The target is the RNA polymerase sigma-24 subunit (ECF subfamily) from Bacillaceae.

Target sequence: MPMEEFDELYFKYSDRIYSYILLMVGDKQIAEDLTQETFVKMFRNREQFQEQSQFSTWLISIARNCTIDYLRKQKPLFLWPFDRLTSITAKDTVEMKVEKNEAVGELYRQISMLKQKYKEVIILRKIQELSIKETADILGWSEGKVKMVTHRAMEKLRLHMKEEVDVHETIR

Starting nanobody, numbered sequentially along the chain: QVQLVESGGGLVRTGGSLRLSCAASGSNIGRYIAKWYRQAPGLQREWIATIVTKRLILYASSVEGRFTGSRENEETVYLYLNNLEPEDTAVYYCEVRVKGEPPSYWGQGTQVTVSS

Predicted structure:
């Protein structure tokens, strides 16, 4: 990967990486900081990218590593969840079409309330649209586990959405 | 359309410091990435730094620790040159890359001369 393409990669992926991290940590400033750390690490490790996987998958793996390392250092406070996460809106997570911000905001809020393994797999598989194989590689799981946990996560998300808002079409 | 003006160059003694600035003007330019390069006579242009945000700044190994980039506002980026040596003598250029636009915008350059 050529060094002179850093600008293109930043413009192309920075909002996507920010959105991934924001859904994981629930805090705008922390998401901004970890996004910047992700791109610093991408730049430093650019010669290690072995174009046998998609670049976006590799970059999301770097972002996840930065995020998990952060979360482990903050364990007691970040297990106290709902008041910090209820301020997340569709506007805060991804620039979305205005006419759909309310439904998208509720979806993202419900994702943020899932247990960690369910949250991660939904974000990777359904929000980031990674394949089962790519998701398994990032999480260190078997493909069978990815399939099973994704199914369970979707069921949990659908039930929570049904109890709060009847929006079955938004999770299909 | 973006217009770039570099300034802050000049003559300085070895060990001295300078602050270069690059002012970008143009209506509604949005997000952009600024880069600093230098070119000594007879040599190829050398990348020095890329300034993406206030906190995301990348440096060439040749200047890391001596040069510092900063971004004060949306219109101006800086390059602080410290502990200058005669080998730093060059014309310093600012390049600006705007998201979604064709090739970069370049300034005319500012001369830095370091004497013994």
């Amino acid at each position: 990967m050529p060094m002179e393409e850093f600008d293109e990669l930043y413009f192309k992926y920075s909002d996507r990486i920010y959105s991934y991290i924001l859904l994981m940590v629930g805090d705008k400033q922390i998401a901004e900081d970890l996004t910047q750390e992700t791109f610093v690490k991408m730049f430093r490790n650019r010669e290690q990218f072995q174009e046998q996987s998609q670049f976006s998958t590799w970059l999301i793996s770097i972002a996840r590593n930065c995020t998990i390392d952060y979360l482990r250092k903050q364990k007691p406070l970040f297990l106290w969840p709902f008041d910090r996460l209820t301020s997340i809106t569709a506007k805060d997570t991804v620039e979305m079409k205005v006419e759909k911000n309310e439904a998208v905001g509720e979806l993202y809020r419900q994702i943020s309330m899932l247990k960690q393994k369910y949250k991660e797999v939904i974000i990777l598989r359904k929000i980031q649209e990674l394949s089962i194989k790519e998701t398994a590689d990032i999480l260190g799981w078997s493909e069978g586990k990815v399939k099973m946990v994704t199914h369970r996560a979707m069921e949990k998300l659908r039930l929570h959405m049904k109890e709060e808002v009847d929006v079955h079409e938004t999770i299909r | 359309q973006v217009q770039l003006v570099e300034s802050g160059g000049g003559l300085v003694r070895t060990g001295g410091s300078l602050r270069l600035s690059c002012a970008a003007s143009g209506s509604n330019i949005g997000r952009y990435i600024a880069k600093w390069y230098r070119q000594a006579p007879g040599l190829q242009r050398e990348w020095i730094a890329t300034i993406v945000t206030k906190r995301l700044i990348l440096y060439a190994s040749s200047v890391e620790g001596r040069f510092t980039g900063s971004r004060e506002n949306e219109e101006t980026v800086y390059l602080y040159l410290n502990n200058l040596e005669p080998e730093d003598t060059a014309v310093y250029y600012c390049e600006v890359r705007v998201k979604g636009e064709p090739p970069s915008y370049w300034g005319q350059g500012t001369q830095v001369t370091v004497s013994s």

All structures and effects on binding here are computed predictions, presumably reasonable but not measured.

Binder T53, in CDR2, only grazes the target's Y10 and Q36. True or false: T53I alters binding very little?

False; predicted binding deteriorates, and the starting nanobody remains the template, the best design so far. The candidate has no reliable modelled arrangement to inspect, but a wholly nonpolar side chain may sit poorly beside the amide of target Q36.

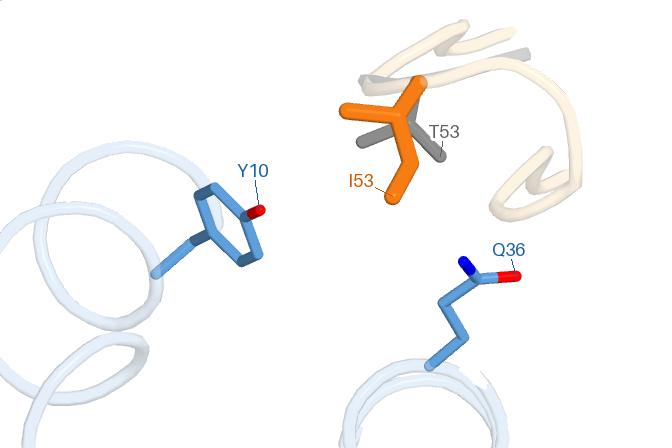
T53I beside target Y10 and Q36, with the old side chain gray, the new one orange and target residues blue. Throughout, dashed lines are the polar contacts of just the one model drawn; some don't hold up in repeat predictions, and the text doesn't count them.

Binder R97, in CDR3, lies against target E8 and F11 and forms a salt bridge with E8. Does R97Q represent an improvement?

No, a large predicted regression, and the change is dropped. The complex cannot be placed with confidence. Glutamine is polar, but its small neutral amide may be a poor substitute for a broad, flat group between acidic and aromatic neighbours.

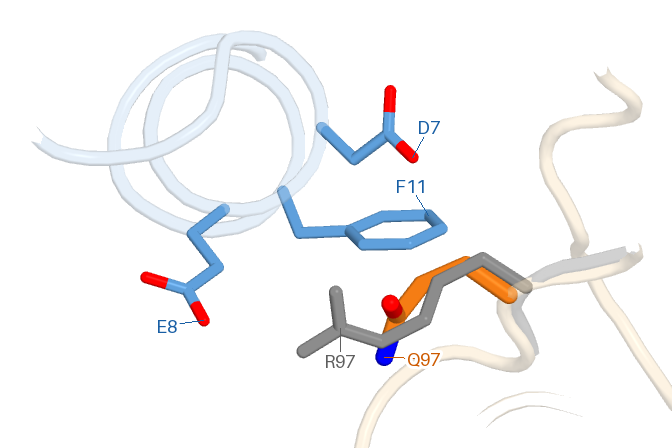
R97Q with target D7, E8 and F11.

How does R97L alter the interaction, given the same arginine's contacts with target E8 and F11?

The predicted interaction is greatly diminished, so arginine stays. Again, no dependable structure emerges. Leucine could in principle meet a phenyl ring, but it offers the nearby carboxylates no polar partner, which probably counts against it.

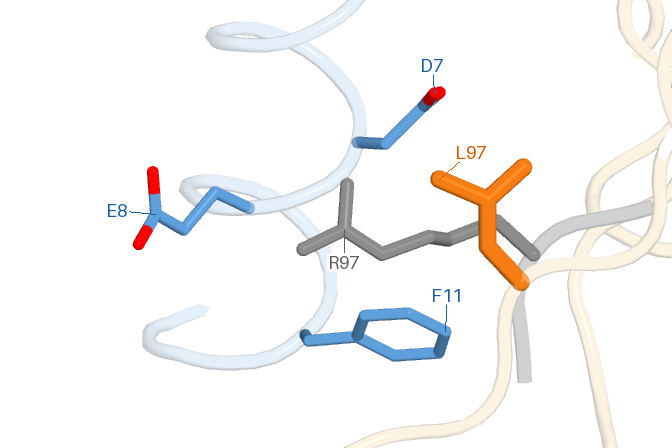
R97L with target D7, E8 and F11.

Binder R55, in CDR2, forms a salt bridge with target D33. At a best estimate, does R55K strengthen, weaken or preserve binding?

Strengthens, by this prediction, and R55K enters the template. Lysine keeps the salt bridge, while binder T53 settles against target Q36 and binder V52 loses touch with target F6. The slimmer cation may let the loop sit more comfortably while still pairing with the acid.

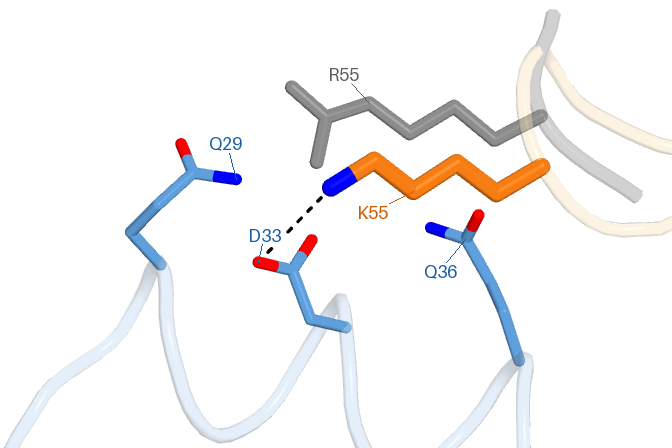
R55K with target Q29, D33 and Q36.

Binder T50, in CDR2, just brushes target M3 and D7. Is T50Y an upgrade?

No, more of a predicted sidegrade, and it is not kept. Tyrosine rests against target M3, F6 and F43 and hydrogen-bonds to the M3 backbone. Other packing appears too, but binder T53 lets go of target Q36, and binder L56 of target F39. The gains and losses plausibly cancel.

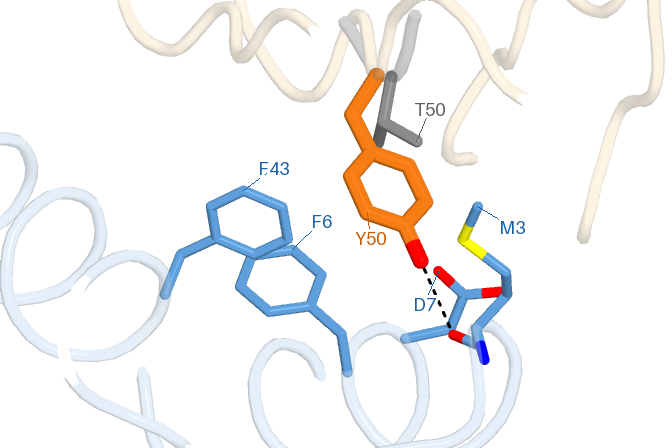
T50Y with target M3, F6, D7 and F43.

Say we put L58F into CDR2, where the leucine nestles against target F6 and F43. Gain, loss or no real change in binding?

A predicted loss, so leucine stays. Phenylalanine keeps both partners and adds target M3. Despite some new contacts elsewhere, binder K55 loses its salt bridge to target D33, binder R31 its hydrogen bond to target S14, and binder L56 its contact with target Y10. The larger ring may shift how this template sits.

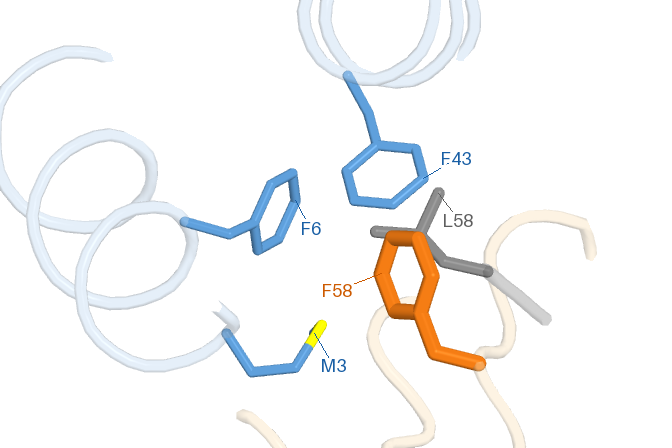
L58F with target M3, F6 and F43.

In the current template, binder R97 touches target D7 and forms salt bridges with D7 and E8. True or false: R97H makes very little difference?

False; predicted binding improves, and the template becomes R55K/R97H. Histidine hydrogen-bonds to target D7 and lies against D7 and F11. Binder K35 also reaches target M3, and binder V52 regains target F6, though some other CDR2 packing is lost. A flat, polar ring seems to serve both the acid and the aromatic neighbour, without needing a salt bridge.

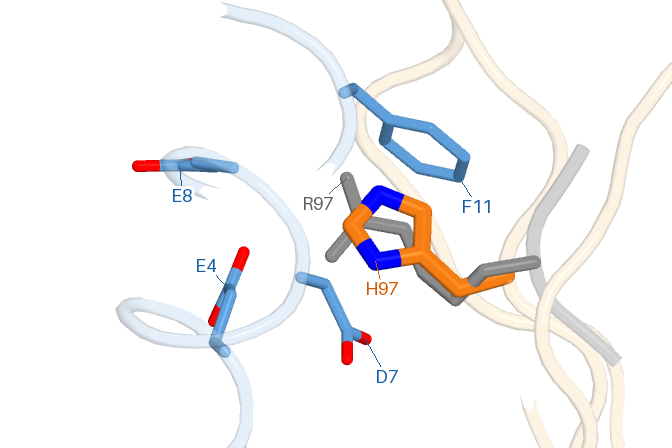
R97H with target E4, D7, E8 and F11.

Binder L58 now touches target F6, V40 and F43. Does L58F represent an improvement on this template?

No; predicted binding is neither better nor worse, and leucine is retained. The ring meets the same residues, while binder K35 loses its hold on target M3. The cost of extra bulk here apparently depends on the rest of the binder, but neither template benefits from it.

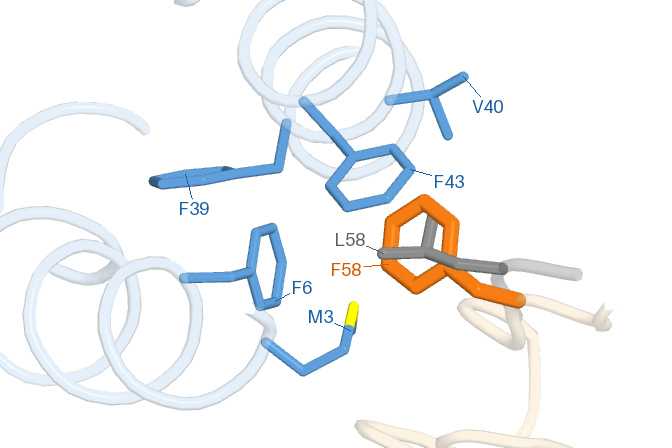
L58F with target M3, F6, F39, V40 and F43.

Binder L56, in CDR2, rests against target Y10 and Q36. How does L56Q alter the interaction?

The modelled interaction is sharply diminished, and the candidate is set aside. Glutamine still touches target Q36, but trades packing against Y10 for a hydrogen bond to it. That bond probably cannot repay the cost of taking an amide out of water and giving up nonpolar contact.

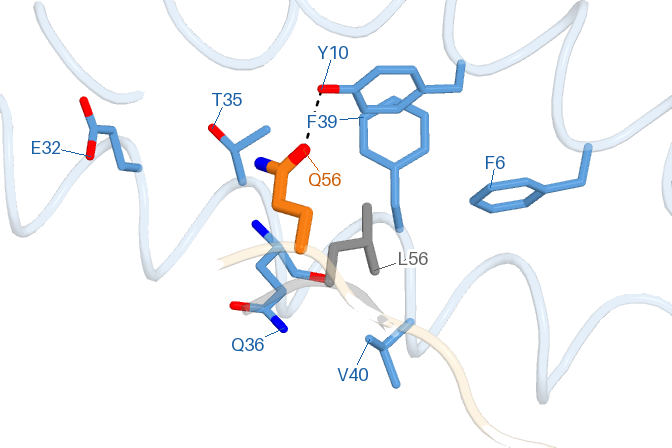
L56Q with target residues including F6, Y10, Q36 and F39.

Would L56I, replacing that same leucine against target Y10 and Q36, be expected to strengthen, weaken or preserve binding?

Weaken, by this prediction, so the template stands. Isoleucine touches the same residues, and the contacts alone do not explain the result. Branching closer to the backbone may simply fit the space less well.

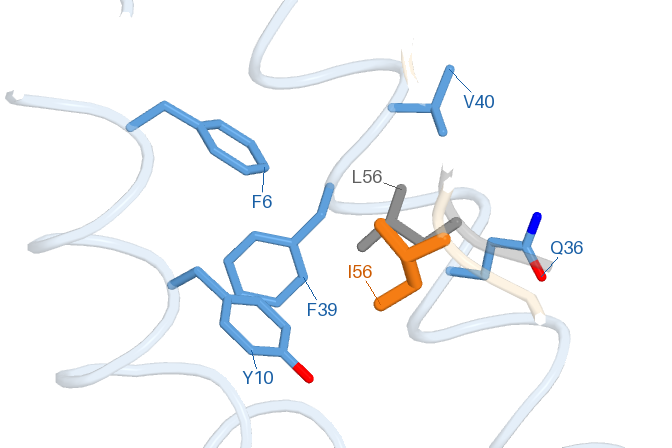
L56I with target F6, Y10, Q36, F39 and V40.

Is L56N an upgrade over the leucine that meets target Y10 and Q36?

No, a steep predicted downgrade, and it is discarded. Asparagine keeps contact with target Q36 but loses Y10. Both amides fare worse than isoleucine, suggesting that this position needs hydrophobic character first and leucine's shape second.

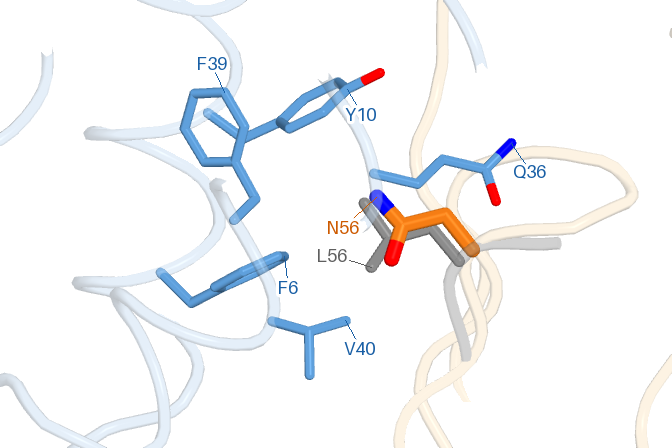
L56N with target F6, Y10, Q36, F39 and V40.

Say we make H97L, removing the ring that hydrogen-bonds to target D7 and leans on D7 and F11. Gain, loss or no real change?

A large predicted loss, so histidine stays. Leucine still touches target D7, but both the hydrogen bond and the F11 contact disappear, and contacts shuffle elsewhere. As with R97L, the likely problem is a greasy side chain facing an acidic patch.

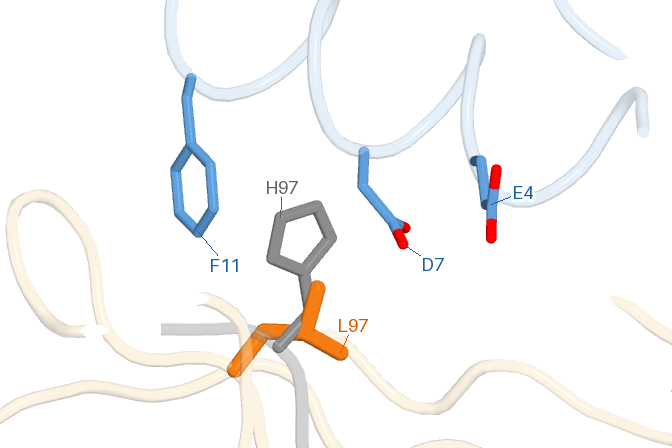
H97L with target E4, D7 and F11.

Binder P102, in CDR3, has no consistent contact with the target. True or false: P102F alters binding very little?

True, as modelled, and the template keeps proline. Phenylalanine finds no lasting partner either, presumably because the position is too far from the target for added surface to matter.

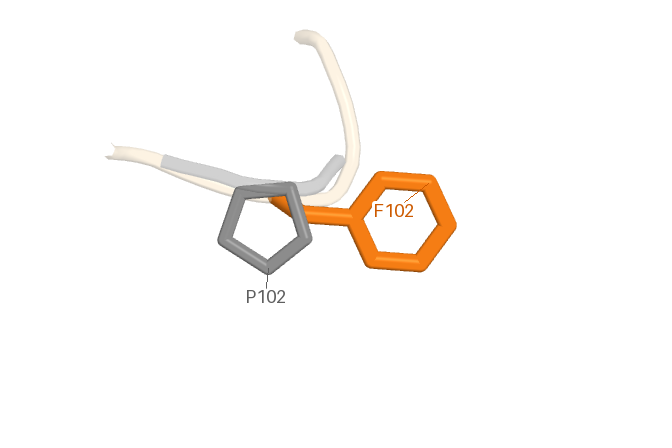
P102F, with no target residue near enough to be drawn.

Binder R31, in CDR1, hydrogen-bonds to target S14 and forms a salt bridge with target D15. Does R31N represent an improvement?

No; expected binding is about the same, and the change is not carried forward. Asparagine makes no persistent contact, so the arginine's bonds seem to add little. Water may compete for them, as it often does at the edge of an interface.

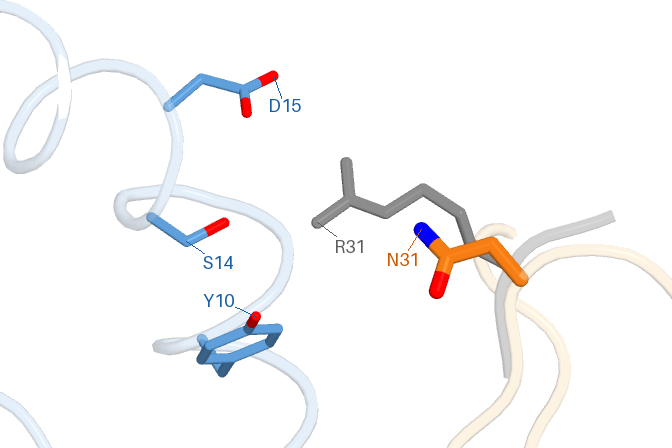
R31N with target Y10, S14 and D15.

Binder T53 now hydrogen-bonds to target Q36. How does T53K alter the interaction?

The predicted interaction is enhanced, and T53K joins the template. Lysine lies against target Q36 in place of the hydrogen bond. Nearby, binder K55 gains packing with target D33 and Q36 and a backbone hydrogen bond to Q36, while binder V52 loses target F6. A flexible chain with a charged tip may let the loop settle closer in a way that rigid, nonpolar isoleucine does not.

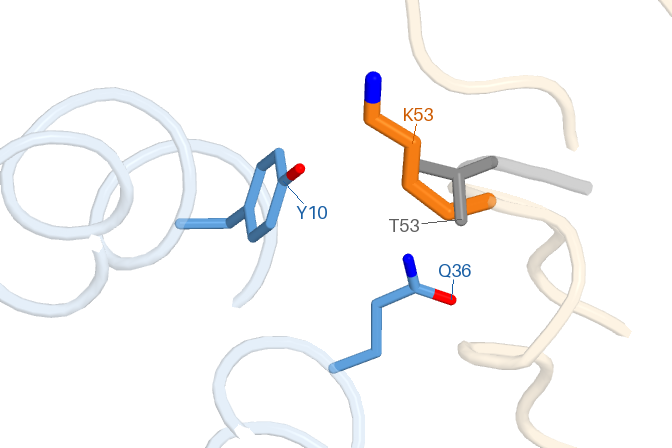
T53K with target Y10 and Q36.

Binder K55 now presses against target D33 and Q36, with a salt bridge to the former and a backbone hydrogen bond to the latter. At a best estimate, does K55V strengthen, weaken or preserve binding?

Weakens it greatly, by this prediction, so lysine remains. Valine keeps only the backbone hydrogen bond. It lacks both the reach and the charge of lysine or arginine, and either loss could contribute.

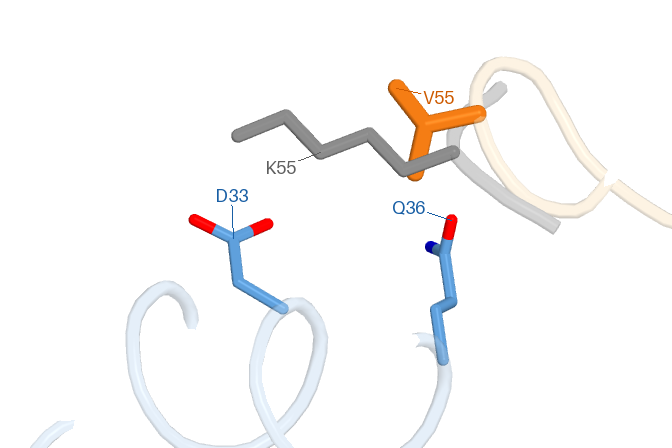
K55V with target D33 and Q36.

The best design overall is T53K/R55K/R97H, which is predicted to bind far better than the starting nanobody.

Its sequence: QVQLVESGGGLVRTGGSLRLSCAASGSNIGRYIAKWYRQAPGLQREWIATIVKKKLILYASSVEGRFTGSRENEETVYLYLNNLEPEDTAVYYCEVHVKGEPPSYWGQGTQVTVSS

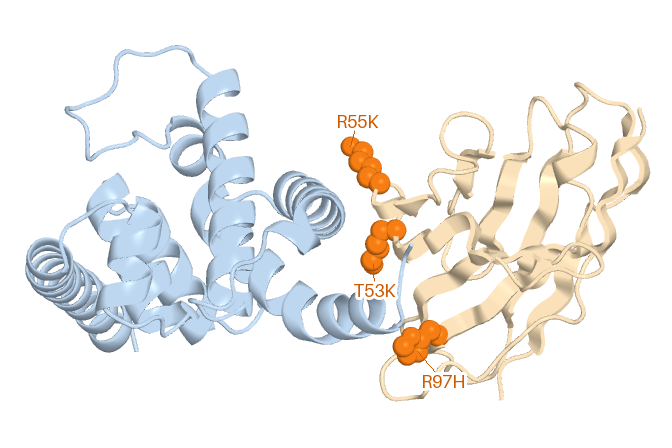
The final complex, with the target pale blue, the binder pale orange and the side chains of T53K/R55K/R97H as orange spheres.

So what does this target want from a binder? The predictions favor a hydrophobic centre flanked by well-matched polar groups. In the final design, binder L56 and L58 together cover target F6, Y10, F39, V40 and F43. Leucine is the preferred side chain at 56, and phenylalanine offers no advantage at 58. Binder I33, W47, V52 and K99 add packing against the target's aromatic rings, and binder K35 pairs with target D7, though no candidate tests these positions.

On one flank, the predictions favor a flat hydrogen-bonding group at binder position 97, with histidine ahead of arginine, to meet target D7, E8 and F11. On the other, they favor a long cation at binder position 55, with lysine ahead of arginine, for target D33, and lysine at binder position 53 alongside target Q36.

The changes they argue against in the binder are amides or isoleucine at 56, leucine or glutamine at 97, valine at 55 and isoleucine at 53. Aromatic bulk at 50 or 102 brings no predicted gain, and the salt bridge from binder R31 appears dispensable, so additional contacts alone are a poor guide to a better design.